# Substitutions in a nanobody against a Gemmata TIGR02996 domain-containing protein

Target sequence: MNEREALLRAICDNPDDDTPRLVFADWLQENGDEARAEFIRVSCAMRTPDLPDAEFRAISARAEHLRRTHGSDWKYELPQMPLSVMYSTQHRYVPPGLQWGEFRRGFIESVRITDEGIALFLKDQDRIFATTPIREIDIGRSKIPSSRGTFRSFRYFHRIEVICNTLNQEWGWGARPQIAAFLDYPQLSRLRAVHLIGDARGLAEAEPVLRPILGDRLILTLEIIHPRRR

Starting nanobody, numbered sequentially along the chain: QVQLVESGGGLVQAGGSLRLSCAASGFILFFVDVWWYRQAPGKEREWVAAIEGSDSYTWYADSVKGRFTISRDNAKNTVYLQMNSLKPEDTAVYYCNVNRDYRGEPSEDYWGQGTQVTVSA

Predicted starting complex, target first:
């Protein structure tokens, strides 16, 4: 394990601790990546207790500038979906199946994974969890939970704190398979939160299955859908 | 369609309290940072408070520290601004803002229509 990998491992093993992140920033500075080093430092500094208003605004503006300037390049260290031109027979754009989330204290801590991205996520888990402290997964409207055993393929389940799923409400089958698939998640009761978004029927289906396991960590959100024109 | 809707404003006497709400439709607030701003007539918009997505870390402008509390209710897809010990200088239209979605893209700013807070002496 080279020095860079060892420093990243310390961050990923200790995601709440700023010290490993700041040590990595020092290493980056010494190795010519001054922009990333500064971004980590200013992003962590935003949480300084009793930070004066003007200083907070200056630090947050600097962090935003660095993120806008370099953020795409920094995300490229993580697996990227092939640019599949997802023209349907109607030539409609389809979003990528892996979408990396917002930087938190210099690092990506969340990812959105849809049906098209699950195979790449599972294949590259070791790389992902060695590169950045992923703690939160949004599986969107994907049917990932409806397949038994998919959650059992998550080798880094102990790192995940939050899972968000928008329940699929397609006519004819409801949300029950997605809800039941959570029972395959190893040590489900250990998650800090499970957020389910859906219509009233889907949320009512989830309550008796997951509430006994998760208690107040189960968060149910009614999805507000603007009606289509008649 | 993405919308943010502020509510809870009104007229209150100095020393009183109000609770503002920022409710989202068309997207989920859980993963995104939410910012409160205010603008008094003839003045520039000023930042008031922010809450970080997922982690619920909070920041406050010096003028409101100790008096205002920002919080999030994920089940209602809503962020709140509890305003205590209100002063006449808190009189403004209050706006909530999301300038980044949970996908990490630098998105177009989403602003609500604003809610008026008036604090009488």
């Amino acid at each position: 394990m080279n020095e860079r990998e060892a420093l990243l491992r310390a961050i990923c093993d200790n995601p709440d601790d700023d010290t490993p992140r700041l040590v990595f920033a020092d290493w980056l500075q010494e190795n010519g990546d001054e922009a990333r080093a500064e971004f980590i430092r200013v992003s962590c500094a935003m949480r300084t207790p009793d930070l004066p208003d003007a200083e907070f605004r200056a630090i947050s503006a600097r962090a935003e500038h660095l993120r806008r300037t370099h953020g795409s390049d920094w995300k490229y260290e993580l697996p990227q979906m092939p640019l599949s031109v997802m023209y349907s027979t109607q030539h409609r754009y389809v979003p990528p199946g892996l979408q990396w989330g917002e930087f938190r204290r210099g690092f990506i801590e969340s990812v959105r994974i849809t049906d098209e991205g699950i195979a790449l996520f599972l294949k590259d888990q070791d790389r992902i969890f060695a590169t950045t402290p992923i703690r939160e997964i949004d599986i969107g409207r994907s049917k990932i939970p409806s397949s038994r055993g998919t959650f059992r393929s998550f080798r880094y389940f102990h790192r995940i704190e939050v899972i968000c799923n928008t329940l699929n409400q397609e006519w004819g089958w409801g949300a029950r398979p997605q809800i039941a698939a959570f029972l395959d998640y190893p040590q489900l009761s250990r998650l800090r939160a499970v957020h389910l978004i859906g219509d009233a029927r889907g949320l009512a289906e989830a309550e008796p299955v997951l509430r006994p396991i998760l208690g107040d960590r189960l968060i149910l959100t009614l999805e507000i859908i603007h009606p289509r024109r008649r | 369609q993405v919308q943010l809707v502020e509510s809870g404003g009104g007229l209150v006497q100095a020393g009183g309290s109000l609770r503002l709400s920022c409710a989202a439709s068309g997207f989920i607030l859980f993963f995104v940072d939410v910012w409160w701003y205010r603008q008094a007539p003839g003045k520039e918009r000023e930042w008031v408070a922010a809450i970080e997505g997922s982690d619920s870390y909070t920041w406050y402008a010096d003028s409101v520290k100790g008096r205002f509390t920002i919080s999030r209710d994920n089940a209602k897809n809503t962020v709140y601004l509890q305003m205590n010990s209100l002063k006449p200088e808190d009189t403004a239209v209050y706006y909530c803002n999301v300038n980044r979605d949970y996908r990490g893209e630098p998105s177009e700013d989403y602003w609500g229509q604003g809610t008026q807070v008036t604090v009488s002496a």

All structures and binding outcomes here are predictions, with no affinity measurements behind them.

## Design 1: G53->H/R100->M

G53->H/R100->M ranks worse than the starting nanobody, which remains the reference. In CDR2, G53 only grazes target R104, whereas histidine rests against it and hydrogen-bonds to target R104 and E136. In CDR3, methionine keeps R100's faint contact with target E102 but loses that with target R67. The added hydrogen bonds bring no net benefit, and either substitution could be responsible.

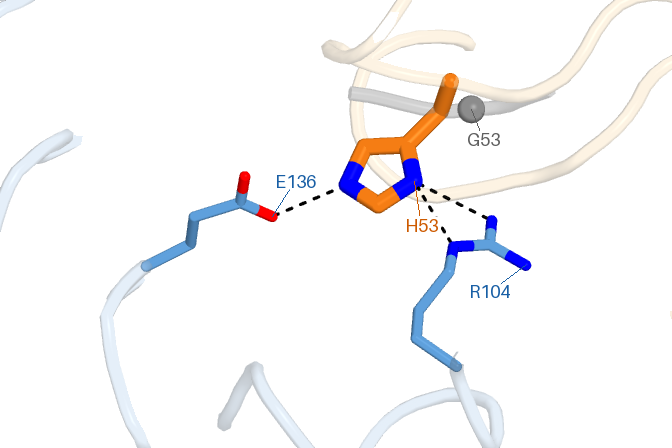
G53->H beside target R104 and E136, with the old side chain in gray, the new one in orange and target residues in blue. The close-ups each come from a single predicted structure, whose polar contacts are dashed; the discussion ignores those that don't recur across predictions.

## Design 2: I28->T

Predicted affinity falls with I28->T. This CDR1 isoleucine lies against target I197; threonine meets target C164 instead, and the pose shifts. The smaller, more polar side chain probably covers this hydrophobic patch less well, and I28 stays.

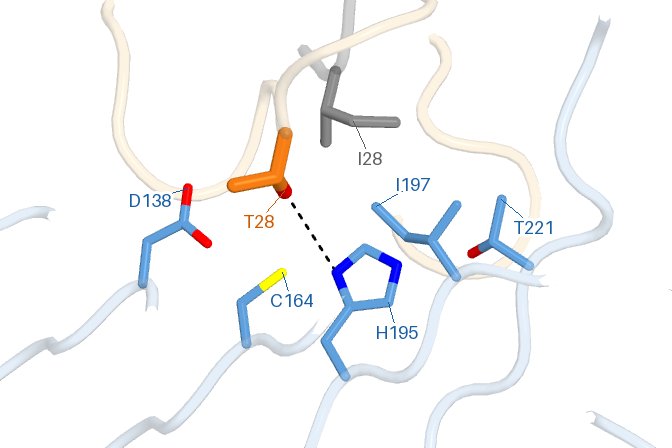
I28->T near target C164, H195 and I197.

## Design 3: W35->N/E52->R

W35->N/E52->R ranks far worse than the reference and is dropped. Originally, W35 in CDR1 rests on target F56, while E52 in CDR2 forms a salt bridge with target R47 and touches target R104. The variant has no reliable placement, so its contacts are unknown. Losing aromatic packing and putting a positive charge beside arginines are both plausible costs.

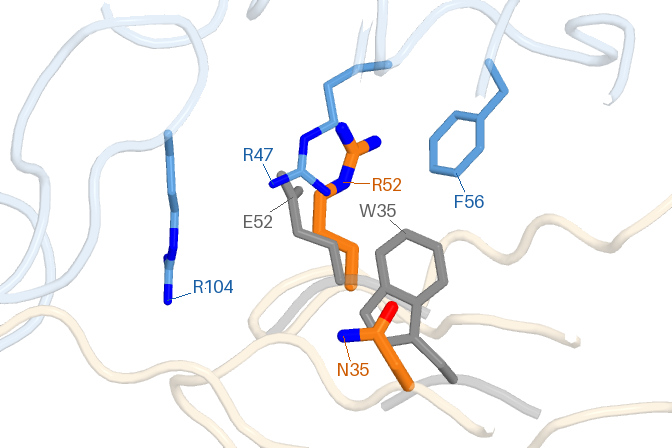
W35->N/E52->R with target R47, F56 and R104.

## Design 4: S54->K/D55->N

With S54->K/D55->N in CDR2, the nanobody is predicted to bind much more weakly. In the reference, binder S54 hydrogen-bonds to target E136 and binder D55 pairs with target R47. No dependable pose emerges for the variant. Adding a long cation while removing an acid may suit this arginine-rich surface poorly, and neither substitution is kept.

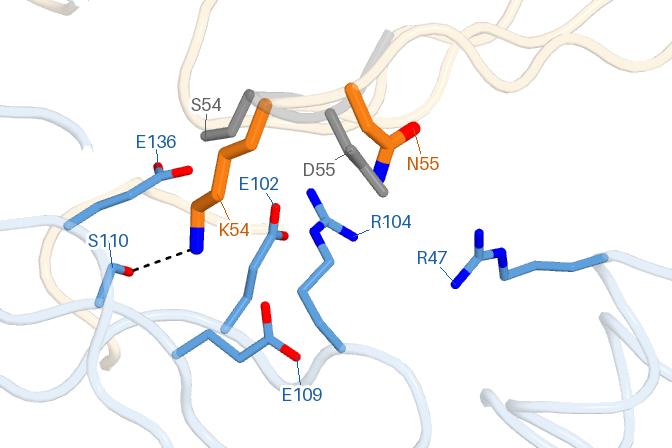
S54->K/D55->N among target R47, R104 and E136.

## Design 5: F30->L/F31->Y

F30->L/F31->Y underperforms heavily in silico, leaving the reference unchanged. In CDR1, F30 contacts target V162, and F31 lies across target strand residues E136, D138 and C164. The variant cannot be placed with confidence. Leucine may fill its site less well, or the tyrosine hydroxyl may be hard to accommodate; the pair does not separate these explanations.

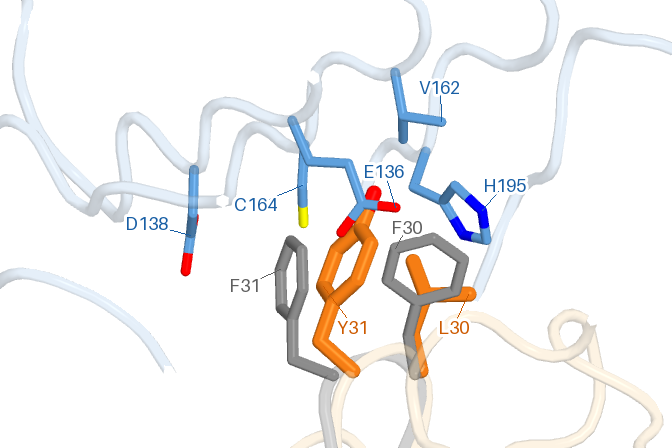
F30->L/F31->Y overlaid on the reference pose, with target E136, D138, V162 and C164.

## Design 6: D33->T/Y57->F

D33->T/Y57->F ranks better and becomes the reference. In CDR1, D33's salt bridge with target R104 gives way to hydrogen bonds from threonine's side chain and backbone to target E102. In CDR2, phenylalanine still rests on target R47 but loses tyrosine's hydrogen bond to that residue's backbone.

A neutral hydroxyl is plausibly a better partner for target E102 than another carboxylate. However, the pose also shifts, and neither substitution can be credited alone.

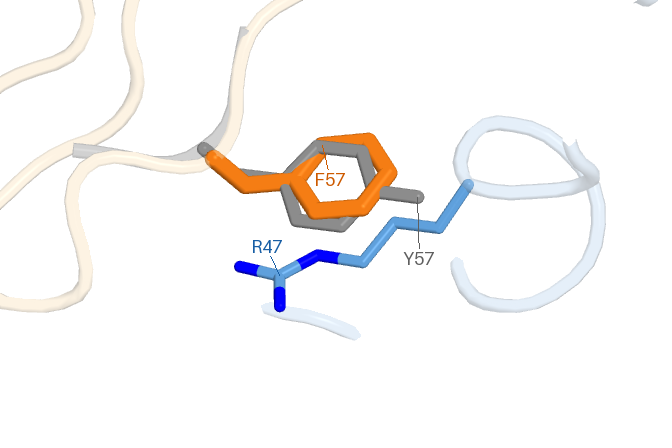
Y57->F beside target R47.

## Design 7: S54->G/R103->L

Predicted affinity rises with S54->G/R103->L, and both substitutions carry forward. Binder S54's hydrogen bonds to target E136 and R192 disappear, leaving glycine with only glancing contacts. Its CDR2 neighbors rearrange: G53 gains a backbone hydrogen bond to target R104, and S56 hydrogen-bonds to target R47 as D55 loses its salt bridge there. Binder F30 also reaches target E136.

In CDR3, position 103 stays peripheral, trading a faint contact with target S72 for others with target P95 and Q99. Glycine may let CDR2 settle more favorably, although a contribution from leucine cannot be excluded.

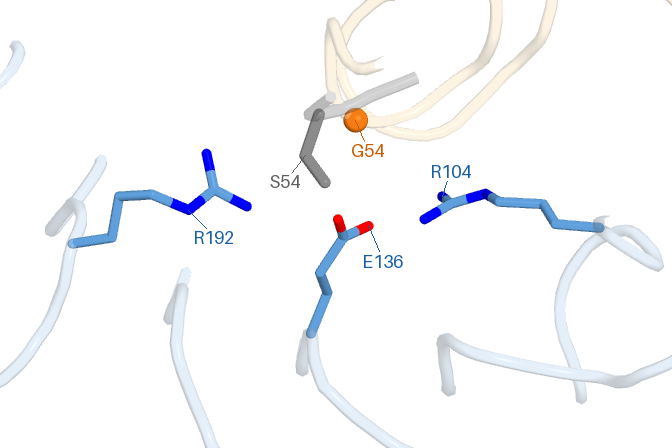
S54->G near target R104, E136 and R192.

## Design 8: T33->Y/E52->I

T33->Y/E52->I is predicted to bind far more weakly than the reference and is set aside. Tyrosine loses T33's hydrogen bonds to target E102 and merely brushes the surface. Isoleucine gives up E52's salt bridge with target R47 and finds no lasting contact. Hydrogen bonds from binder G53, S56 and W59 also vanish, suggesting that the pair disrupts a wider polar network.

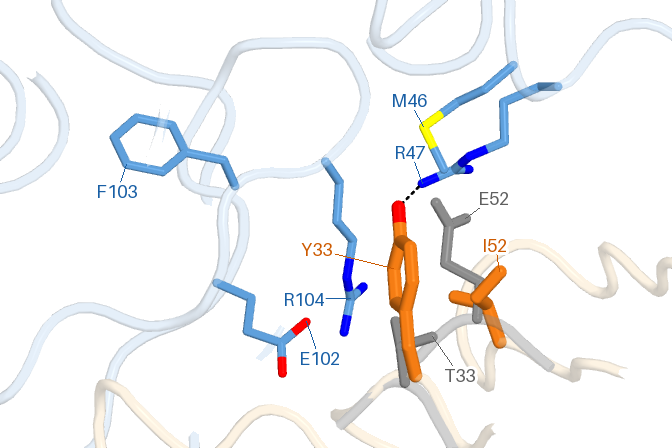
T33->Y/E52->I with target R47, E102, F103 and R104.

## Design 9: Y102->V

Y102->V ranks about the same, so the reference keeps tyrosine. This CDR3 residue contacts target G101 and makes a backbone hydrogen bond to target Q99, whereas valine has no persistent partner. Those contacts apparently contribute little in this background.

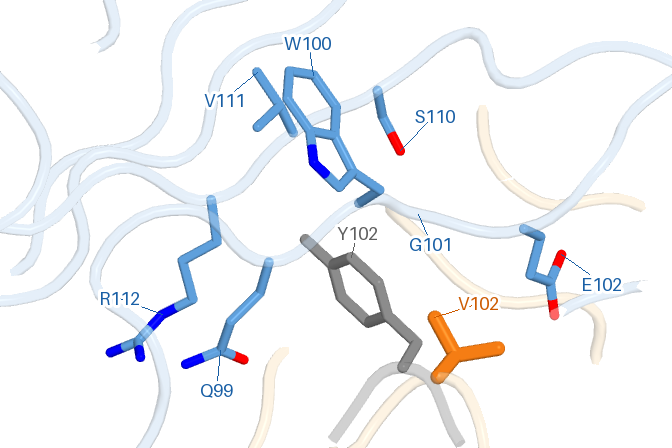
Y102->V near target Q99, G101 and E102.

## Design 10: V32->Y

V32->Y outperforms the reference in silico and replaces it. Valine in CDR1 scarcely reaches target E102, but tyrosine lies against it. The larger ring probably adds useful packing around the same glutamate that binder T33 holds through hydrogen bonds. Here the gain belongs to a single substitution.

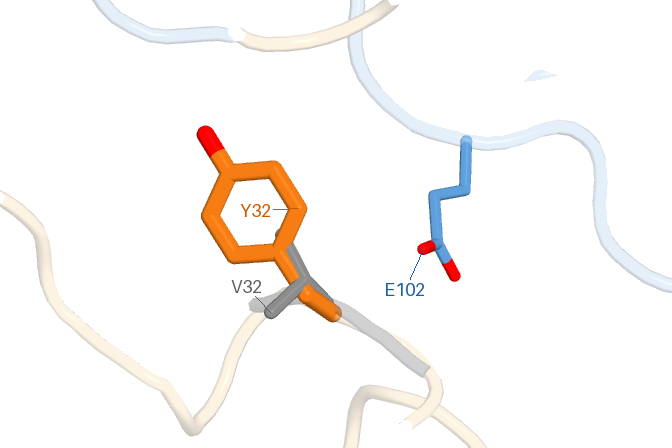
V32->Y beside target E102.

## Design 11: G54->K/F57->L

Predicted affinity falls sharply with G54->K/F57->L, which is not kept. Leucine preserves F57's contact with target R47. Unlike glycine, lysine presses against target R104, R135 and E136 and forms a salt bridge with target E161, but its charge sits near target R135 and R192. Binder G53 loses its backbone bond to target R104, and binder F30 leaves target E136. Crowding and repulsion may outweigh the new bridge, though leucine's share is unknown.

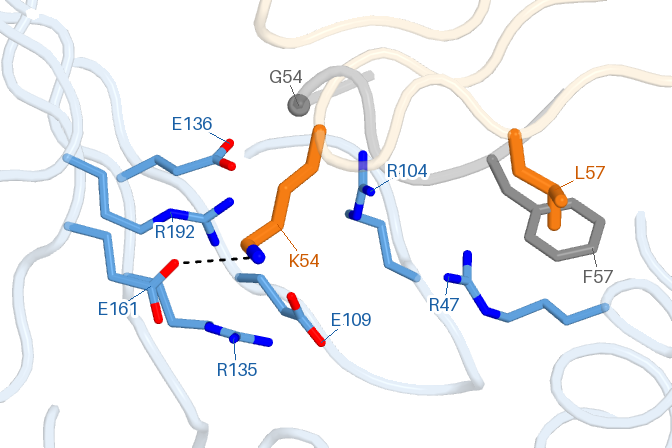
G54->K/F57->L with target R47, R104, R135, E161 and R192.

## Design 12: G54->T

G54->T alone ranks far worse, and glycine stays. Threonine turns glycine's light contacts into hydrogen bonds with target R104 and E136, and binder D55 regains its bridge to target R47. Yet the backbone bond from binder G53 to target R104 is lost again. The loop shape that glycine permits seems more valuable than direct contacts from position 54.

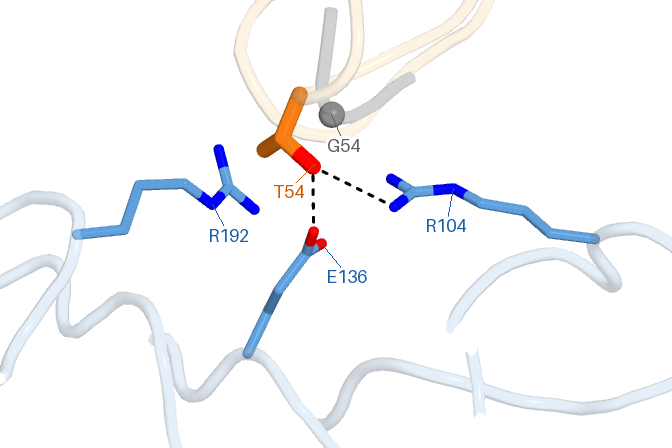
G54->T near target R104, E136 and R192.

## Design 13: F31->L

F31->L leaves predicted affinity essentially unchanged, and the reference retains F31. Like phenylalanine, leucine covers target E136, D138 and C164. It adds a backbone hydrogen bond to target R104, while binder F30 loses contact with target E136. A nonpolar side chain appears sufficient here without an aromatic ring.

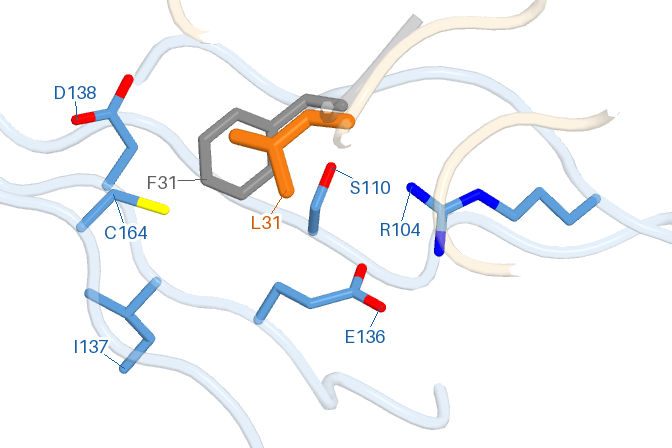
F31->L with target R104, E136, D138 and C164.

## Design 14: F31->Q/Y102->M

F31->Q/Y102->M underperforms by a wide margin in silico and is discarded. Glutamine makes a backbone bond to target R104 but loses F31's packing. Binder Y102, which now contacts target R67, G101 and E102 and hydrogen-bonds to the backbone of target F103, becomes a methionine touching only target E102. Binder F30 and Y32 also lose their packing against target E136 and E102, respectively. Either substitution could contribute, since Y102 has different partners than in design 9.

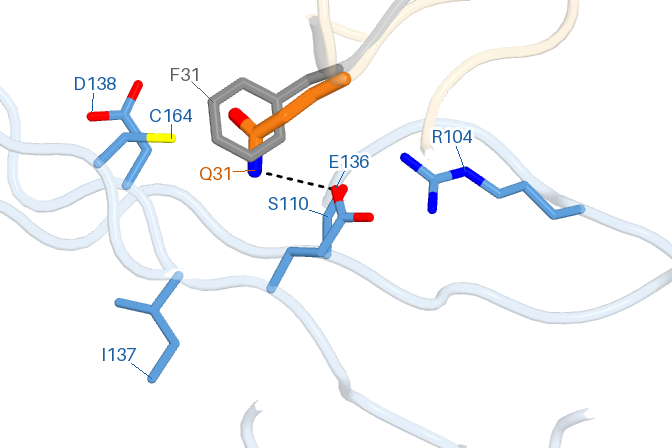
F31->Q with target R104, E136, D138 and C164.

## Design 15: F31->N

Much weaker binding is predicted for F31->N, so phenylalanine remains. Asparagine makes the same backbone bond to target R104 as leucine and glutamine, but does not cover target E136, D138 and C164. Binder Y32 also slips from target E102. Because similarly sized leucine is tolerated, nonpolar packing is the likely requirement.

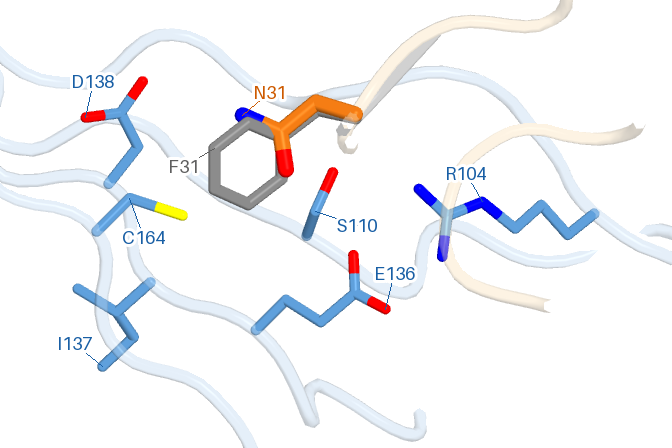
F31->N with target R104, E136, D138 and C164.

## Design 16: G53->R/G54->L

G53->R/G54->L ranks far worse, and both glycines stay. Arginine forms salt bridges with target E102 and E136 but lacks G53's backbone bond to target R104. Leucine spreads across target R104, R135, E136 and R192, where glycine made little contact. Meanwhile, binder F30 loses target E136 and binder Y32 loses target E102. Extra bulk in CDR2 seems to gain contacts at the expense of CDR1 packing.

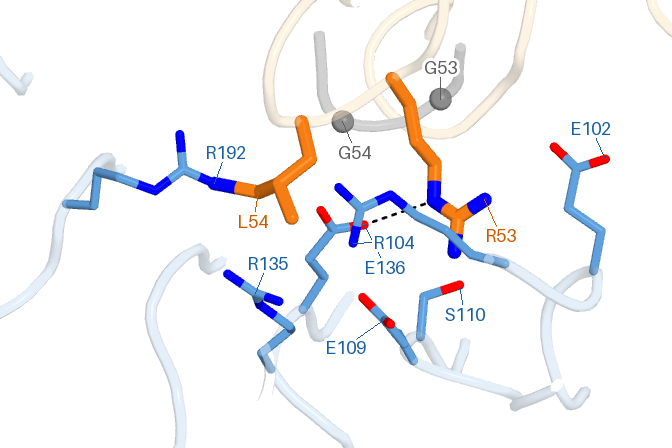
G53->R/G54->L among target E102, R104, R135, E136 and R192.

## Design 17: T33->V/E52->K

Predicted affinity falls steeply with T33->V/E52->K, and the reference stands. The variant has no trustworthy pose, so any explanation rests on the old contacts. Valine lacks the hydroxyl that binder T33 offers target E102, and lysine reverses the charge that pairs binder E52 with target R47. Either loss could matter.

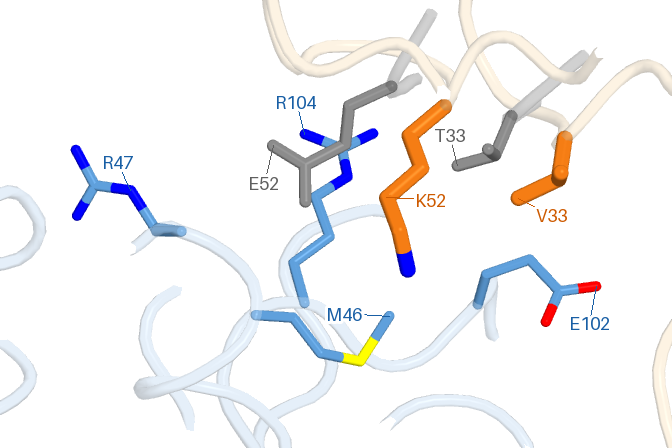
T33->V/E52->K with target R47, E102 and R104.

## The resulting nanobody

Design 10 is the best overall and ranks far better than the start, with a confidently predicted interface. It carries V32->Y/D33->T/S54->G/Y57->F/R103->L.

Final sequence: QVQLVESGGGLVQAGGSLRLSCAASGFILFFYTVWWYRQAPGKEREWVAAIEGGDSFTWYADSVKGRFTISRDNAKNTVYLQMNSLKPEDTAVYYCNVNRDYLGEPSEDYWGQGTQVTVSA

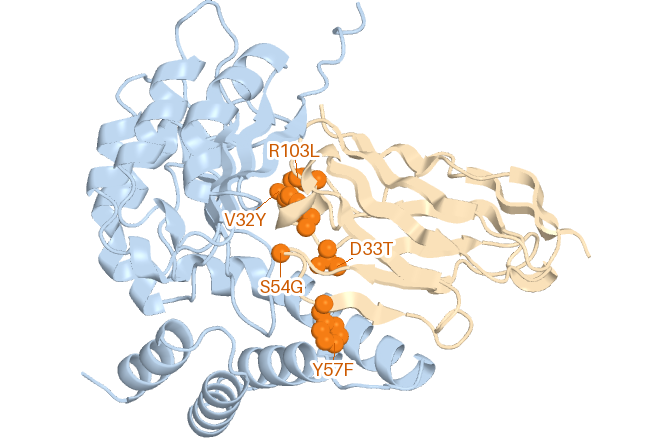
The final complex, with the target in pale blue, the binder in pale orange and side chains that differ from the start as orange spheres.

## What this target wants from a binder

The predictions favor nonpolar CDR1 side chains against the target's strands. Binder I28 covers target C164 and I197, binder F30 covers target E136, V162 and H195, and binder position 31 takes phenylalanine or leucine. Around target E102, the favored binder residues are tyrosine at 32 for packing and threonine at 33 for hydrogen bonding, although threonine is only tested in pairs.

In CDR2, the predictions favor glycines at 53 and 54, with the clearest evidence at 54. Target R47 is met by an acid at binder position 52, a hydroxyl at 56 and a ring at 57. Binder W35, W47 and W59 surround target F56, and CDR3 adds a salt bridge from D101 to target R67, though none of these contacts is tested alone. Binder position 102 tolerates valine, at least before Y32 is introduced.

The substitutions to avoid in these models are polar replacements at binder positions 28 and 31, larger side chains at 53 and 54, and loss of the acid at 52, with the evidence at 52 and 53 coming only from pairs. Extra hydrogen bonds and salt bridges do not raise predicted affinity here when they come at the cost of CDR1 packing or the CDR2 backbone's bond to target R104.